The target was a halobacterial output domain-containing protein from Haladaptatus, possibly just one domain of it, and the binder was an antibody Fv.

Target sequence: MTSGDQFEPSTKTVNSLAIVEAVANREGVPALQLQPPLYEAVDPDALDTLLTTERSVSQSPITIQFEYAGYRIIVDSDDEFRIE

Starting Fv: VH: EVQLLESGPGLVKPSQTLSLTCTVSGGSSSGNYYLLSWIRQHPGKGLEWIGYIWSNGEALYNPSLKSRVAMSVDTSKNQFSLTLSSVTAADTAVYYCARFKHTYQYFDIWGQGTLVTVSS VL: DIQMTQSPSSLSASVGDRVTIACRASQSISNSLNWYQQKPGKAPKLLIYAINKLQSGVPSRFSGSGSGTDFTLTISSVRPEDFATYFCQQEYDSRSTFGQGTKVDIK

Co-folded model of the target and the binder:
Amino acid sequence: MTSGDQFEPSTKTVNSLAIVEAVANREGVPALQLQPPLYEAVDPDALDTLLTTERSVSQSPITIQFEYAGYRIIVDSDDEFRIE
Amino acid sequence: EVQLLESGPGLVKPSQTLSLTCTVSGGSSSGNYYLLSWIRQHPGKGLEWIGYIWSNGEALYNPSLKSRVAMSVDTSKNQFSLTLSSVTAADTAVYYCARFKHTYQYFDIWGQGTLVTVSS
Amino acid sequence: DIQMTQSPSSLSASVGDRVTIACRASQSISNSLNWYQQKPGKAPKLLIYAINKLQSGVPSRFSGSGSGTDFTLTISSVRPEDFATYFCQQEYDSRSTFGQGTKVDIK
Repeated sequence: MTSGDQFEPSTKTVNSLAIVEAVANREGVPALQLQPPLYEAVDPDALDTLLTTERSVSQSPITIQFEYAGYRIIVDSDDEFRIE
Repeated sequence: EVQLLESGPGLVKPSQTLSLTCTVSGGSSSGNYYLLSWIRQHPGKGLEWIGYIWSNGEALYNPSLKSRVAMSVDTSKNQFSLTLSSVTAADTAVYYCARFKHTYQYFDIWGQGTLVTVSS
Repeated sequence: DIQMTQSPSSLSASVGDRVTIACRASQSISNSLNWYQQKPGKAPKLLIYAINKLQSGVPSRFSGSGSGTDFTLTISSVRPEDFATYFCQQEYDSRSTFGQGTKVDIK
């Protein structure tokens, strides 16, 4: 498993905490020490709710973009995200 | 409906190691990247943060306790553990396990606490 | 470390009174200020986060304000269930510190 991949043992593919862990890996710091907190960039509960809402797989997915900790976060189809 | 429950001996002798376990129930906490904390409350005093542990095993400790404290996680049992070595009477406190919601930076769920008395 | 100082340490109030509790940080902590309520024999319970945001299920009679180093918790009209100890907490430096608490008693 590479440091850029999502950490998925059994249930969810993407959530706000996974984004924090991925950004912390890019920063080379423990996730516990990552600043700023995610709520300064986006509403984490709203984001998690949106990402867990069931959709038909045949429909166009939602793409969400925001700036966090100096990175552009892109959450696109199939609940995957990138860090640019 | 996530619940936290602290367990461990209520009485520890000076110089020994205090060991506590926090059991998480009522949810799939191991799959949600939970961050857990131990916090203690001394008699007649306020709250003191002991440390954080992330579900992946990473931990951050209060510098004042770092030389004596260790935390671990066993995700297969939904359990988090605290050890505090070389205890003295100053370590007598109610010990709380609490979930830290890192994305909002607050403690959203607390256990009921367990009193640990350090006395000979 | 960032020290949090509450005042007063205790106060007495009658049902219906307006209660204010102050919390001062030893340095600026941005928005990283939370308030907790603790009743005897119980764990703390989150009331307010990020200075002024009410946690779900918290009555609107609770409010928070402040900025920088000076923060206030207000109960606009105290009810019997509000007699408790209140703590502020900062998380600015990833090392939580709590105020020493303010006990609100029945007059």

The site combined helical residues, including Leu17, Leu32, Tyr39, Glu40, Pro44 and Asp45, with loop residues Asn15, Gln35, Pro37 and Asp43. Target residues carry no prefix, while H: and L: mark the antibody's heavy and light chains, each numbered sequentially. Nothing was measured: all structures and binding effects were computed. Each variant was built on the best design so far, its parent.

## Variant 1

H:Tyr52Phe, H:His102Ile and L:Tyr92Phe went into a starting Fv with no reliable pose, and hence no assignable contacts. The variant was predicted to engage the target more strongly and became the parent. H:Phe52 lay against Leu32, H:Ile102 against Leu17 and L:Phe92 against Gln35. Less polar side chains plausibly suited the two leucines, though no substitution was tested alone.

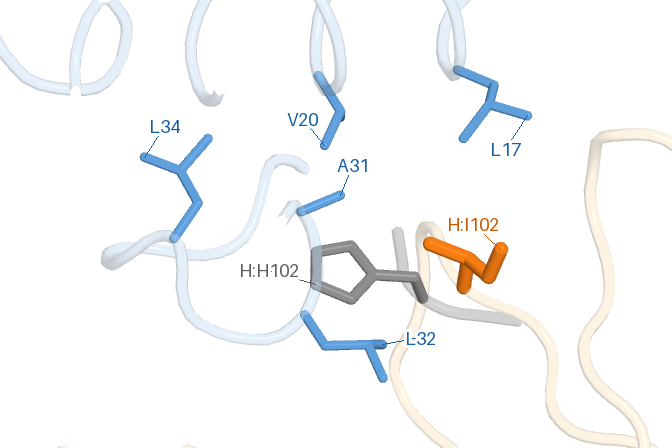
H:His102Ile near Leu17 and Leu32, with the old side chain gray, the new one orange and target residues blue. Each close-up shows one of several predicted models, with close polar atoms joined by dashes; the description keeps to bonds found in a majority of the models.

## Variant 2

H:Tyr104Trp replaced a tyrosine that packed against Tyr39, Pro44 and Asp45 and hydrogen-bonded to Asp43 and the Asp45 backbone. The mutant was expected to bind more avidly and was carried forward. Tryptophan kept the packing and a bond to Asp45, its broader ring probably covering this patch better. Hydrogen bonds appeared from L:Ser30 to Glu40 and from the L:Asn31 backbone to Tyr39, while H:Phe100 left Leu32 and H:Gln105 left Pro37.

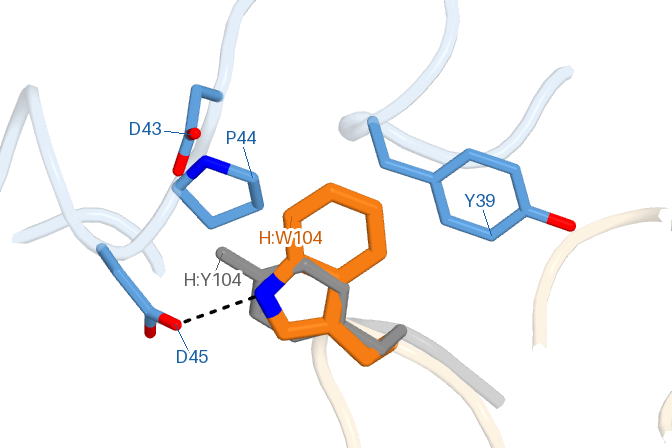
H:Tyr104Trp with Tyr39, Asp43, Pro44 and Asp45.

## Variant 3

H:Tyr33Lys, L:Ser30Lys and L:Phe92Thr came together. The tyrosine had packed and hydrogen-bonded with Asn15 and Asp48, the serine had bonded to Glu40, and the phenylalanine had held Gln35 through packing and a backbone bond. The modelled interaction was far weaker than the parent's, with no credible pose. Removing two aromatic contacts at once may have been too much.

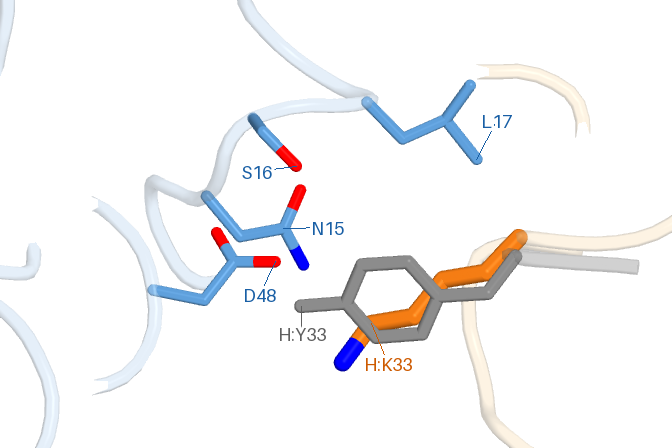
H:Tyr33Lys with Asn15, Ser16, Leu17 and Asp48.

## Variant 4

H:Tyr33Ser removed the ring at Asn15 and Asp48, H:Ala59Thr altered a residue without steady contact, and H:Thr103Val changed one resting on Ser16 and Pro44. Predicted binding strength seemed about level with the parent's, which was retained. H:Ser33 only grazed Leu17, H:Thr59 stayed uninvolved, and H:Val103 added packing against Leu17. Either the tyrosine was dispensable or valine compensated for it.

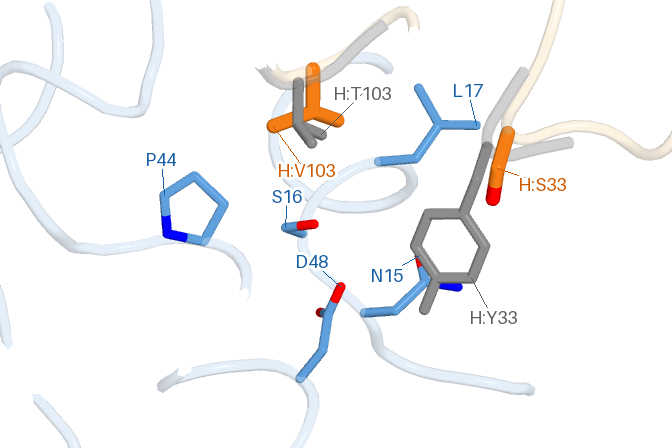
H:Thr103Val and H:Tyr33Ser with Asn15, Leu17, Pro44 and Asp48.

## Variant 5

L:Ser30Ala removed the hydroxyl bonded to Glu40, and L:Ser32Lys lengthened a residue that brushed Tyr39. The variant engaged the target less strongly in the prediction and was dropped. Alanine scarcely reached Glu40, and lysine lay against Pro37 without a salt bridge. An unpaired charge or the lost bond might have been responsible.

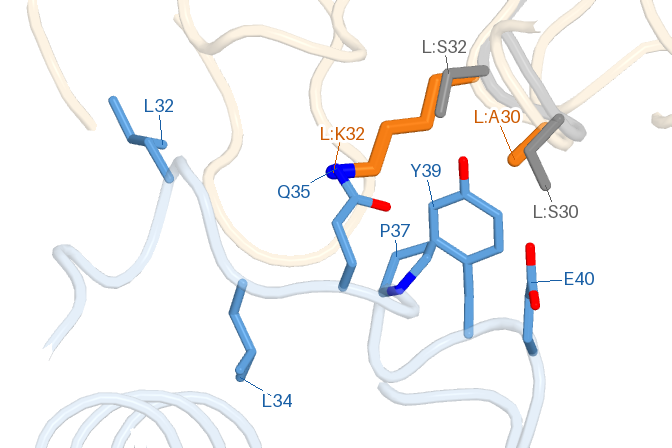
L:Ser32Lys and L:Ser30Ala with Gln35, Pro37, Tyr39 and Glu40.

## Variant 6

H:Lys101Arg, H:Ile102Val and L:Ala50Tyr changed, respectively, a salt bridge to Asp45, a contact with Leu17 and one with Tyr39. This mutant was expected to bind less avidly than the parent. Arginine kept the bridge, valine touched Leu17 and Leu32, and tyrosine spread over Pro37, Tyr39 and Glu40. However, H:Tyr33 lost Asp48 and the L:Asn31 backbone lost Tyr39, suggesting that added bulk disturbed neighboring contacts.

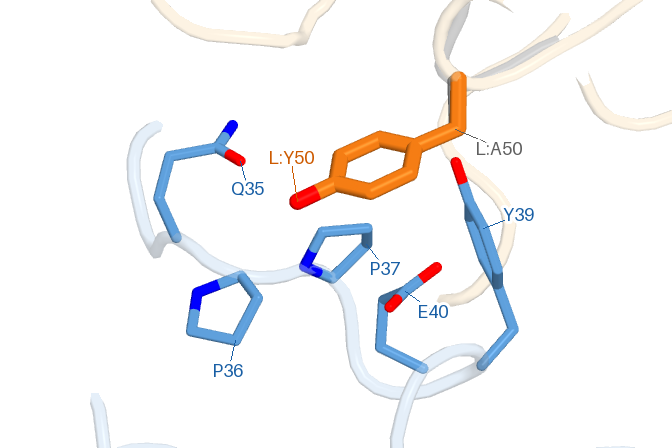
L:Ala50Tyr near Pro37, Tyr39 and Glu40, with the old binder superimposed on the new pose.

## Variant 7

L:Ser30Gly and L:Ser32Gln revisited the serines that bonded to Glu40 and brushed Tyr39. Carrying both, the binder formed a stronger predicted interaction and became the parent. Glycine made no lasting contact, whereas glutamine packed against Pro37 and hydrogen-bonded to Gln35. Lysine had also reached Pro37, so the neutral amide's bond was a likely advantage, although glycine may have helped the loop's conformation.

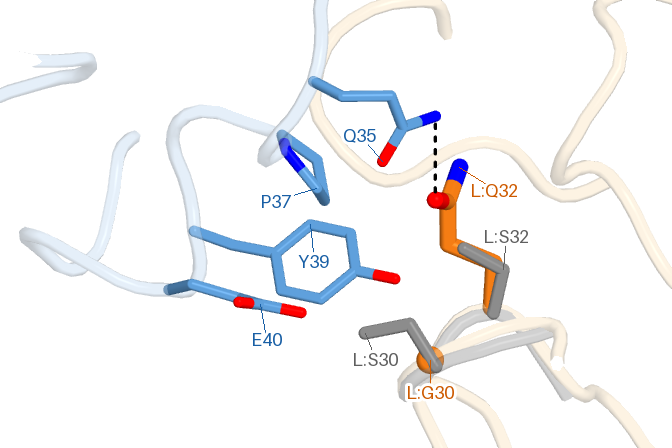
L:Ser32Gln and L:Ser30Gly with Gln35, Pro37, Tyr39 and Glu40.

## Variant 8

H:Trp104Lys replaced the indole that covered Tyr39 and Pro44 and bonded to Asp45, while L:Ser94Thr enlarged a contact with Leu32. Computed binding strength was lower than the parent's. Lysine formed salt bridges with Asp43 and Asp45, threonine added Gln33, and H:Gln105 regained Pro37. But Tyr39 lost both the ring and its L:Asn31 backbone bond, which exposed salt bridges apparently could not repay.

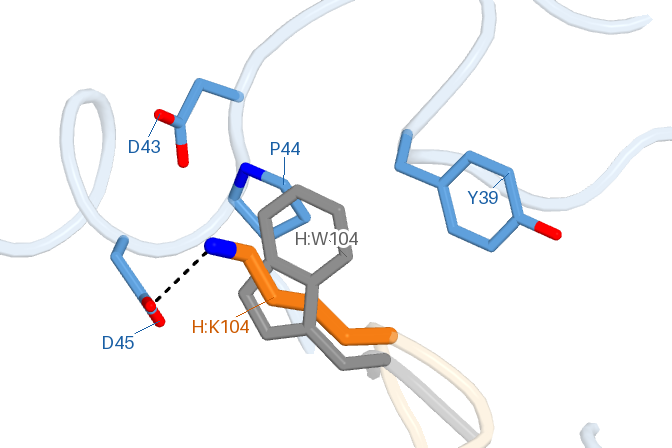
H:Trp104Lys with Tyr39, Asp43, Pro44 and Asp45.

## Variant 9

H:Gly31Asp changed a residue with no stable contact, and H:Thr103Val again changed the one on Ser16 and Pro44. The variant was predicted to engage about as strongly as the parent, which stayed. Aspartate found no partner, valine added Leu17, and H:Trp104 packed against Asp45. The extra packing seemed to bring little.

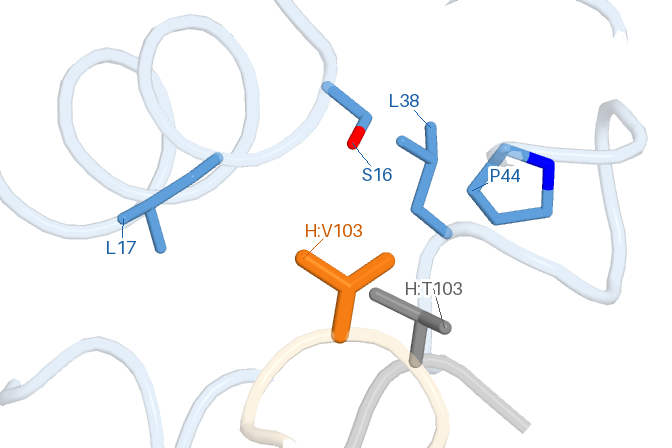
H:Thr103Val with Ser16, Leu17, Leu38 and Pro44.

## Variant 10

H:Thr103Val and H:Trp104Lys altered the pair spanning Ser16, Tyr39, Pro44 and Asp45, and L:Ser96Trp enlarged a residue lacking steady contact. The mutant was expected to bind less avidly and was set aside. Valine added Leu17 and Leu38, lysine bridged to Asp45, and L:Trp96 reached Leu32. H:Gln105 bonded to the Leu32 backbone and L:Glu91 to Tyr39. Yet Tyr39 again lost the indole and the L:Asn31 bond, the probable cost.

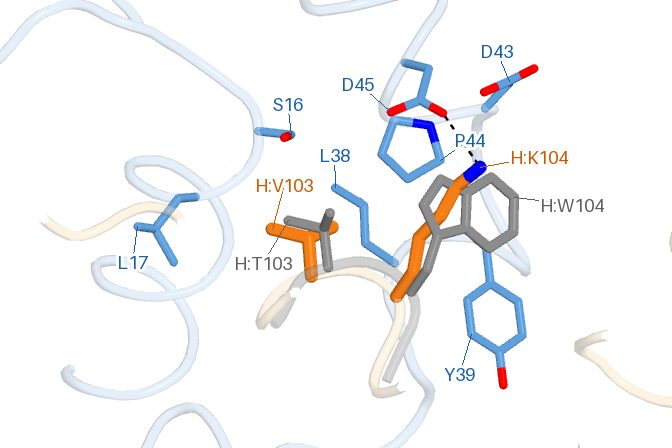
H:Thr103Val and H:Trp104Lys with Leu17, Leu38, Tyr39, Pro44 and Asp45.

## Variant 11

H:Phe52Tyr and L:Ser94Val changed two residues lying against Leu32. The modelled interaction roughly matched the parent's, so neither was adopted. Both kept Leu32, and valine also touched Gln33. The ring at H:52 appeared to serve with or without a hydroxyl.

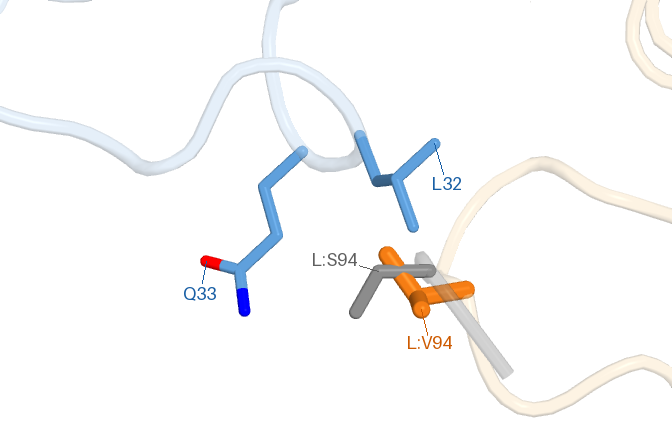
L:Ser94Val with Leu32 and Gln33.

## Variant 12

L:Asn31Leu and L:Gln32Asp replaced two amides, the first hydrogen-bonded to Glu40, the second bonded to Gln35 and resting on Pro37. Predicted binding strength fell far below the parent's. Leucine kept the backbone bond to Tyr39 and packed against Tyr39 and Glu40, while aspartate bonded to Tyr39 instead of Gln35. Losing both amides' bonds and bringing a carboxylate toward an acidic surface probably outweighed the new contacts.

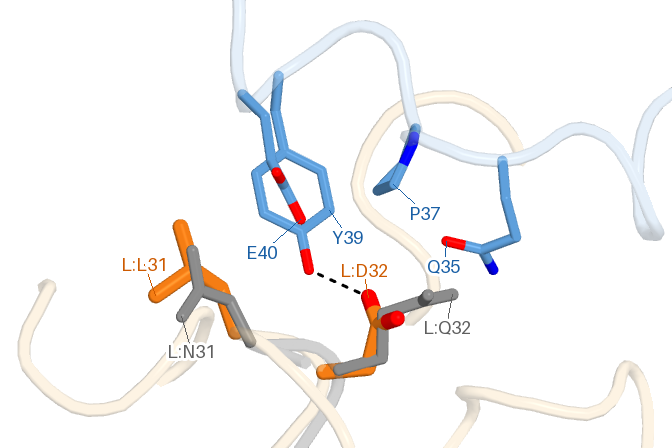
L:Gln32Asp and L:Asn31Leu with Gln35, Pro37, Tyr39 and Glu40.

## Variant 13

H:Trp104Lys, at the Tyr39, Pro44 and Asp45 patch, was now paired with L:Ser94Val, beside Leu32. The variant was predicted to engage less strongly than the parent. Lysine again bridged to Asp43 and Asp45, valine added Gln33, and L:Asn31 lost Tyr39. Since this valine had been tolerated in variant 11, lysine was the likelier cause.

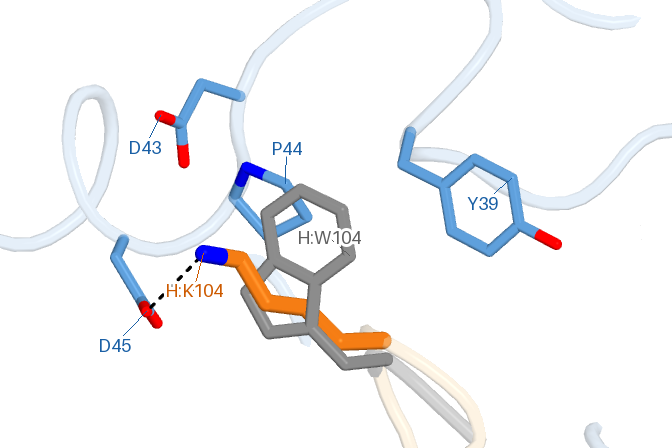
H:Trp104Lys among Tyr39, Asp43, Pro44 and Asp45.

## Variant 14

L:Phe92Asn removed the ring on Gln35, and L:Ser94Asn changed the contact with Leu32. The mutant was expected to bind less avidly and was not kept. The pose shifted, with L:Asn92 retaining only the backbone bond to Gln35, L:Asn94 touching Leu32 and Gln33, and L:Asn31 packing against Glu40. The missing ring may have loosened the fit.

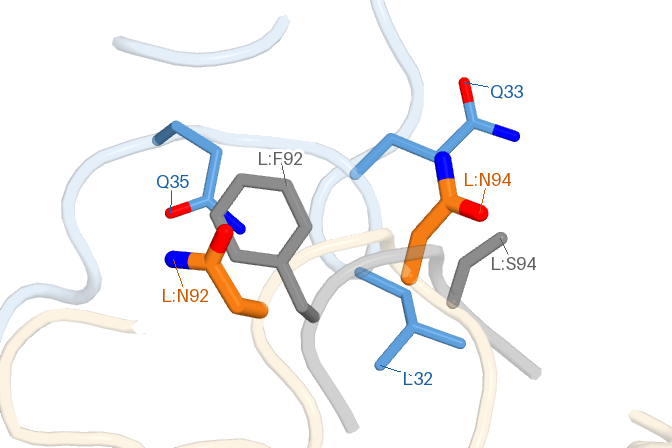
L:Ser94Asn and L:Phe92Asn with Leu32, Gln33 and Gln35.

## Variant 15

L:Phe92Tyr alone restored a hydroxyl to the ring on Gln35. The computed interaction about matched that of the parent, which remained. Although the pose moved, tyrosine preserved both the packing and the backbone bond, so either ring seemed adequate.

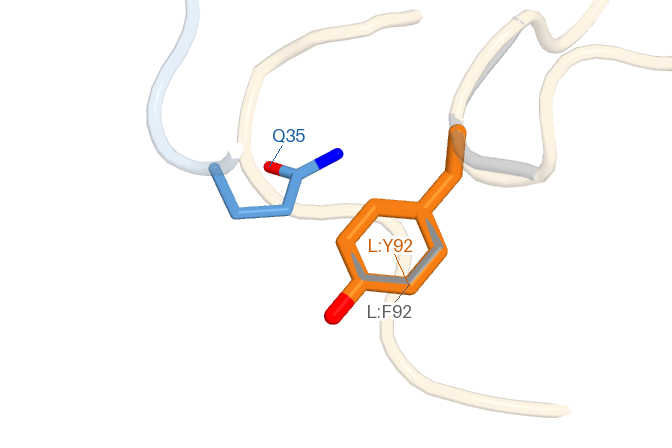
L:Phe92Tyr with Gln35, the old binder overlaid on the new pose.

## Variant 16

H:Trp104Leu replaced the indole on Tyr39, Pro44 and Asp45, L:Gln32Arg the amide on Gln35 and Pro37, and L:Phe92Tyr the ring on Gln35. Predicted binding strength was far lower than the parent's, and no dependable pose emerged. As L:Phe92Tyr alone had been neutral, suspicion fell on leucine, arginine or both.

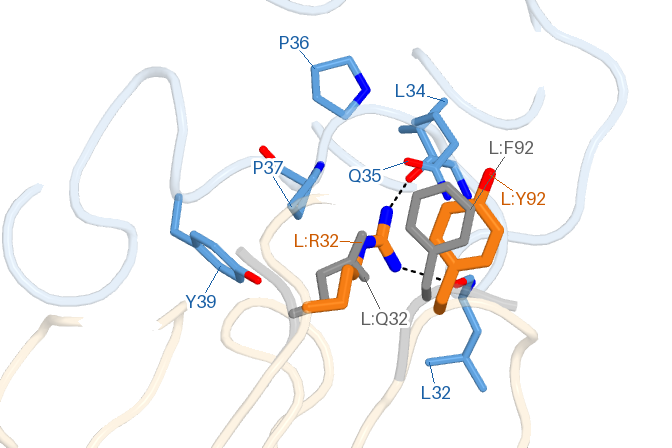
L:Gln32Arg and L:Phe92Tyr with Leu32, Gln35, Pro37 and Tyr39.

## What the target wanted

Variant 7 was the best overall, carrying H:Tyr52Phe, H:His102Ile, H:Tyr104Trp, L:Ser30Gly, L:Ser32Gln and L:Tyr92Phe. It was predicted to bind far better than the start, with moderate confidence in its interface.

Final Fv: VH: EVQLLESGPGLVKPSQTLSLTCTVSGGSSSGNYYLLSWIRQHPGKGLEWIGFIWSNGEALYNPSLKSRVAMSVDTSKNQFSLTLSSVTAADTAVYYCARFKITWQYFDIWGQGTLVTVSS VL: DIQMTQSPSSLSASVGDRVTIACRASQSIGNQLNWYQQKPGKAPKLLIYAINKLQSGVPSRFSGSGSGTDFTLTISSVRPEDFATYFCQQEFDSRSTFGQGTKVDIK

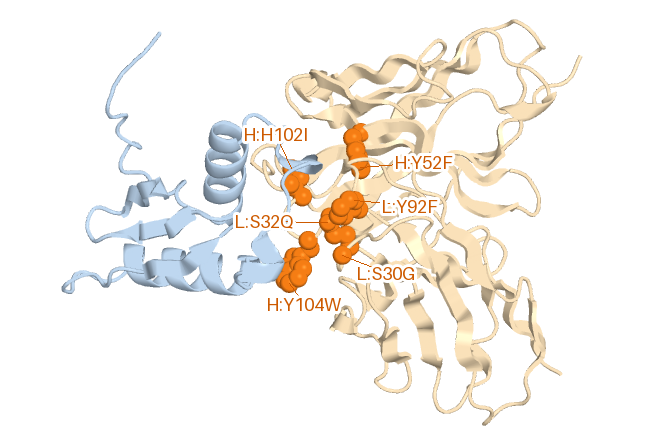
The final complex, with the target pale blue, the binder pale orange and side chains differing from the start as orange spheres.

The predictions favored tryptophan at H:104 over Tyr39 and Pro44, the only gain traced to a single substitution. They also favored neutral amides at L:31 and L:32 for Glu40 and Gln35, and an aromatic ring at L:92. Around these, H:Ile102 covered Leu17, H:Lys101 paired with Asp45, and H:Leu35, H:Trp54 and either phenylalanine or tyrosine at H:52 gathered around Leu32. Valine was tolerated at H:103 and L:94.

The predictions disfavored lysine or leucine at H:104, any charge tried at L:32, small polar residues at L:92 and bulk at L:50, though each was tested only in combination. Despite the site's acidity, they preferred keeping Tyr39 covered by the indole and bonded to the L:Asn31 backbone over adding salt bridges.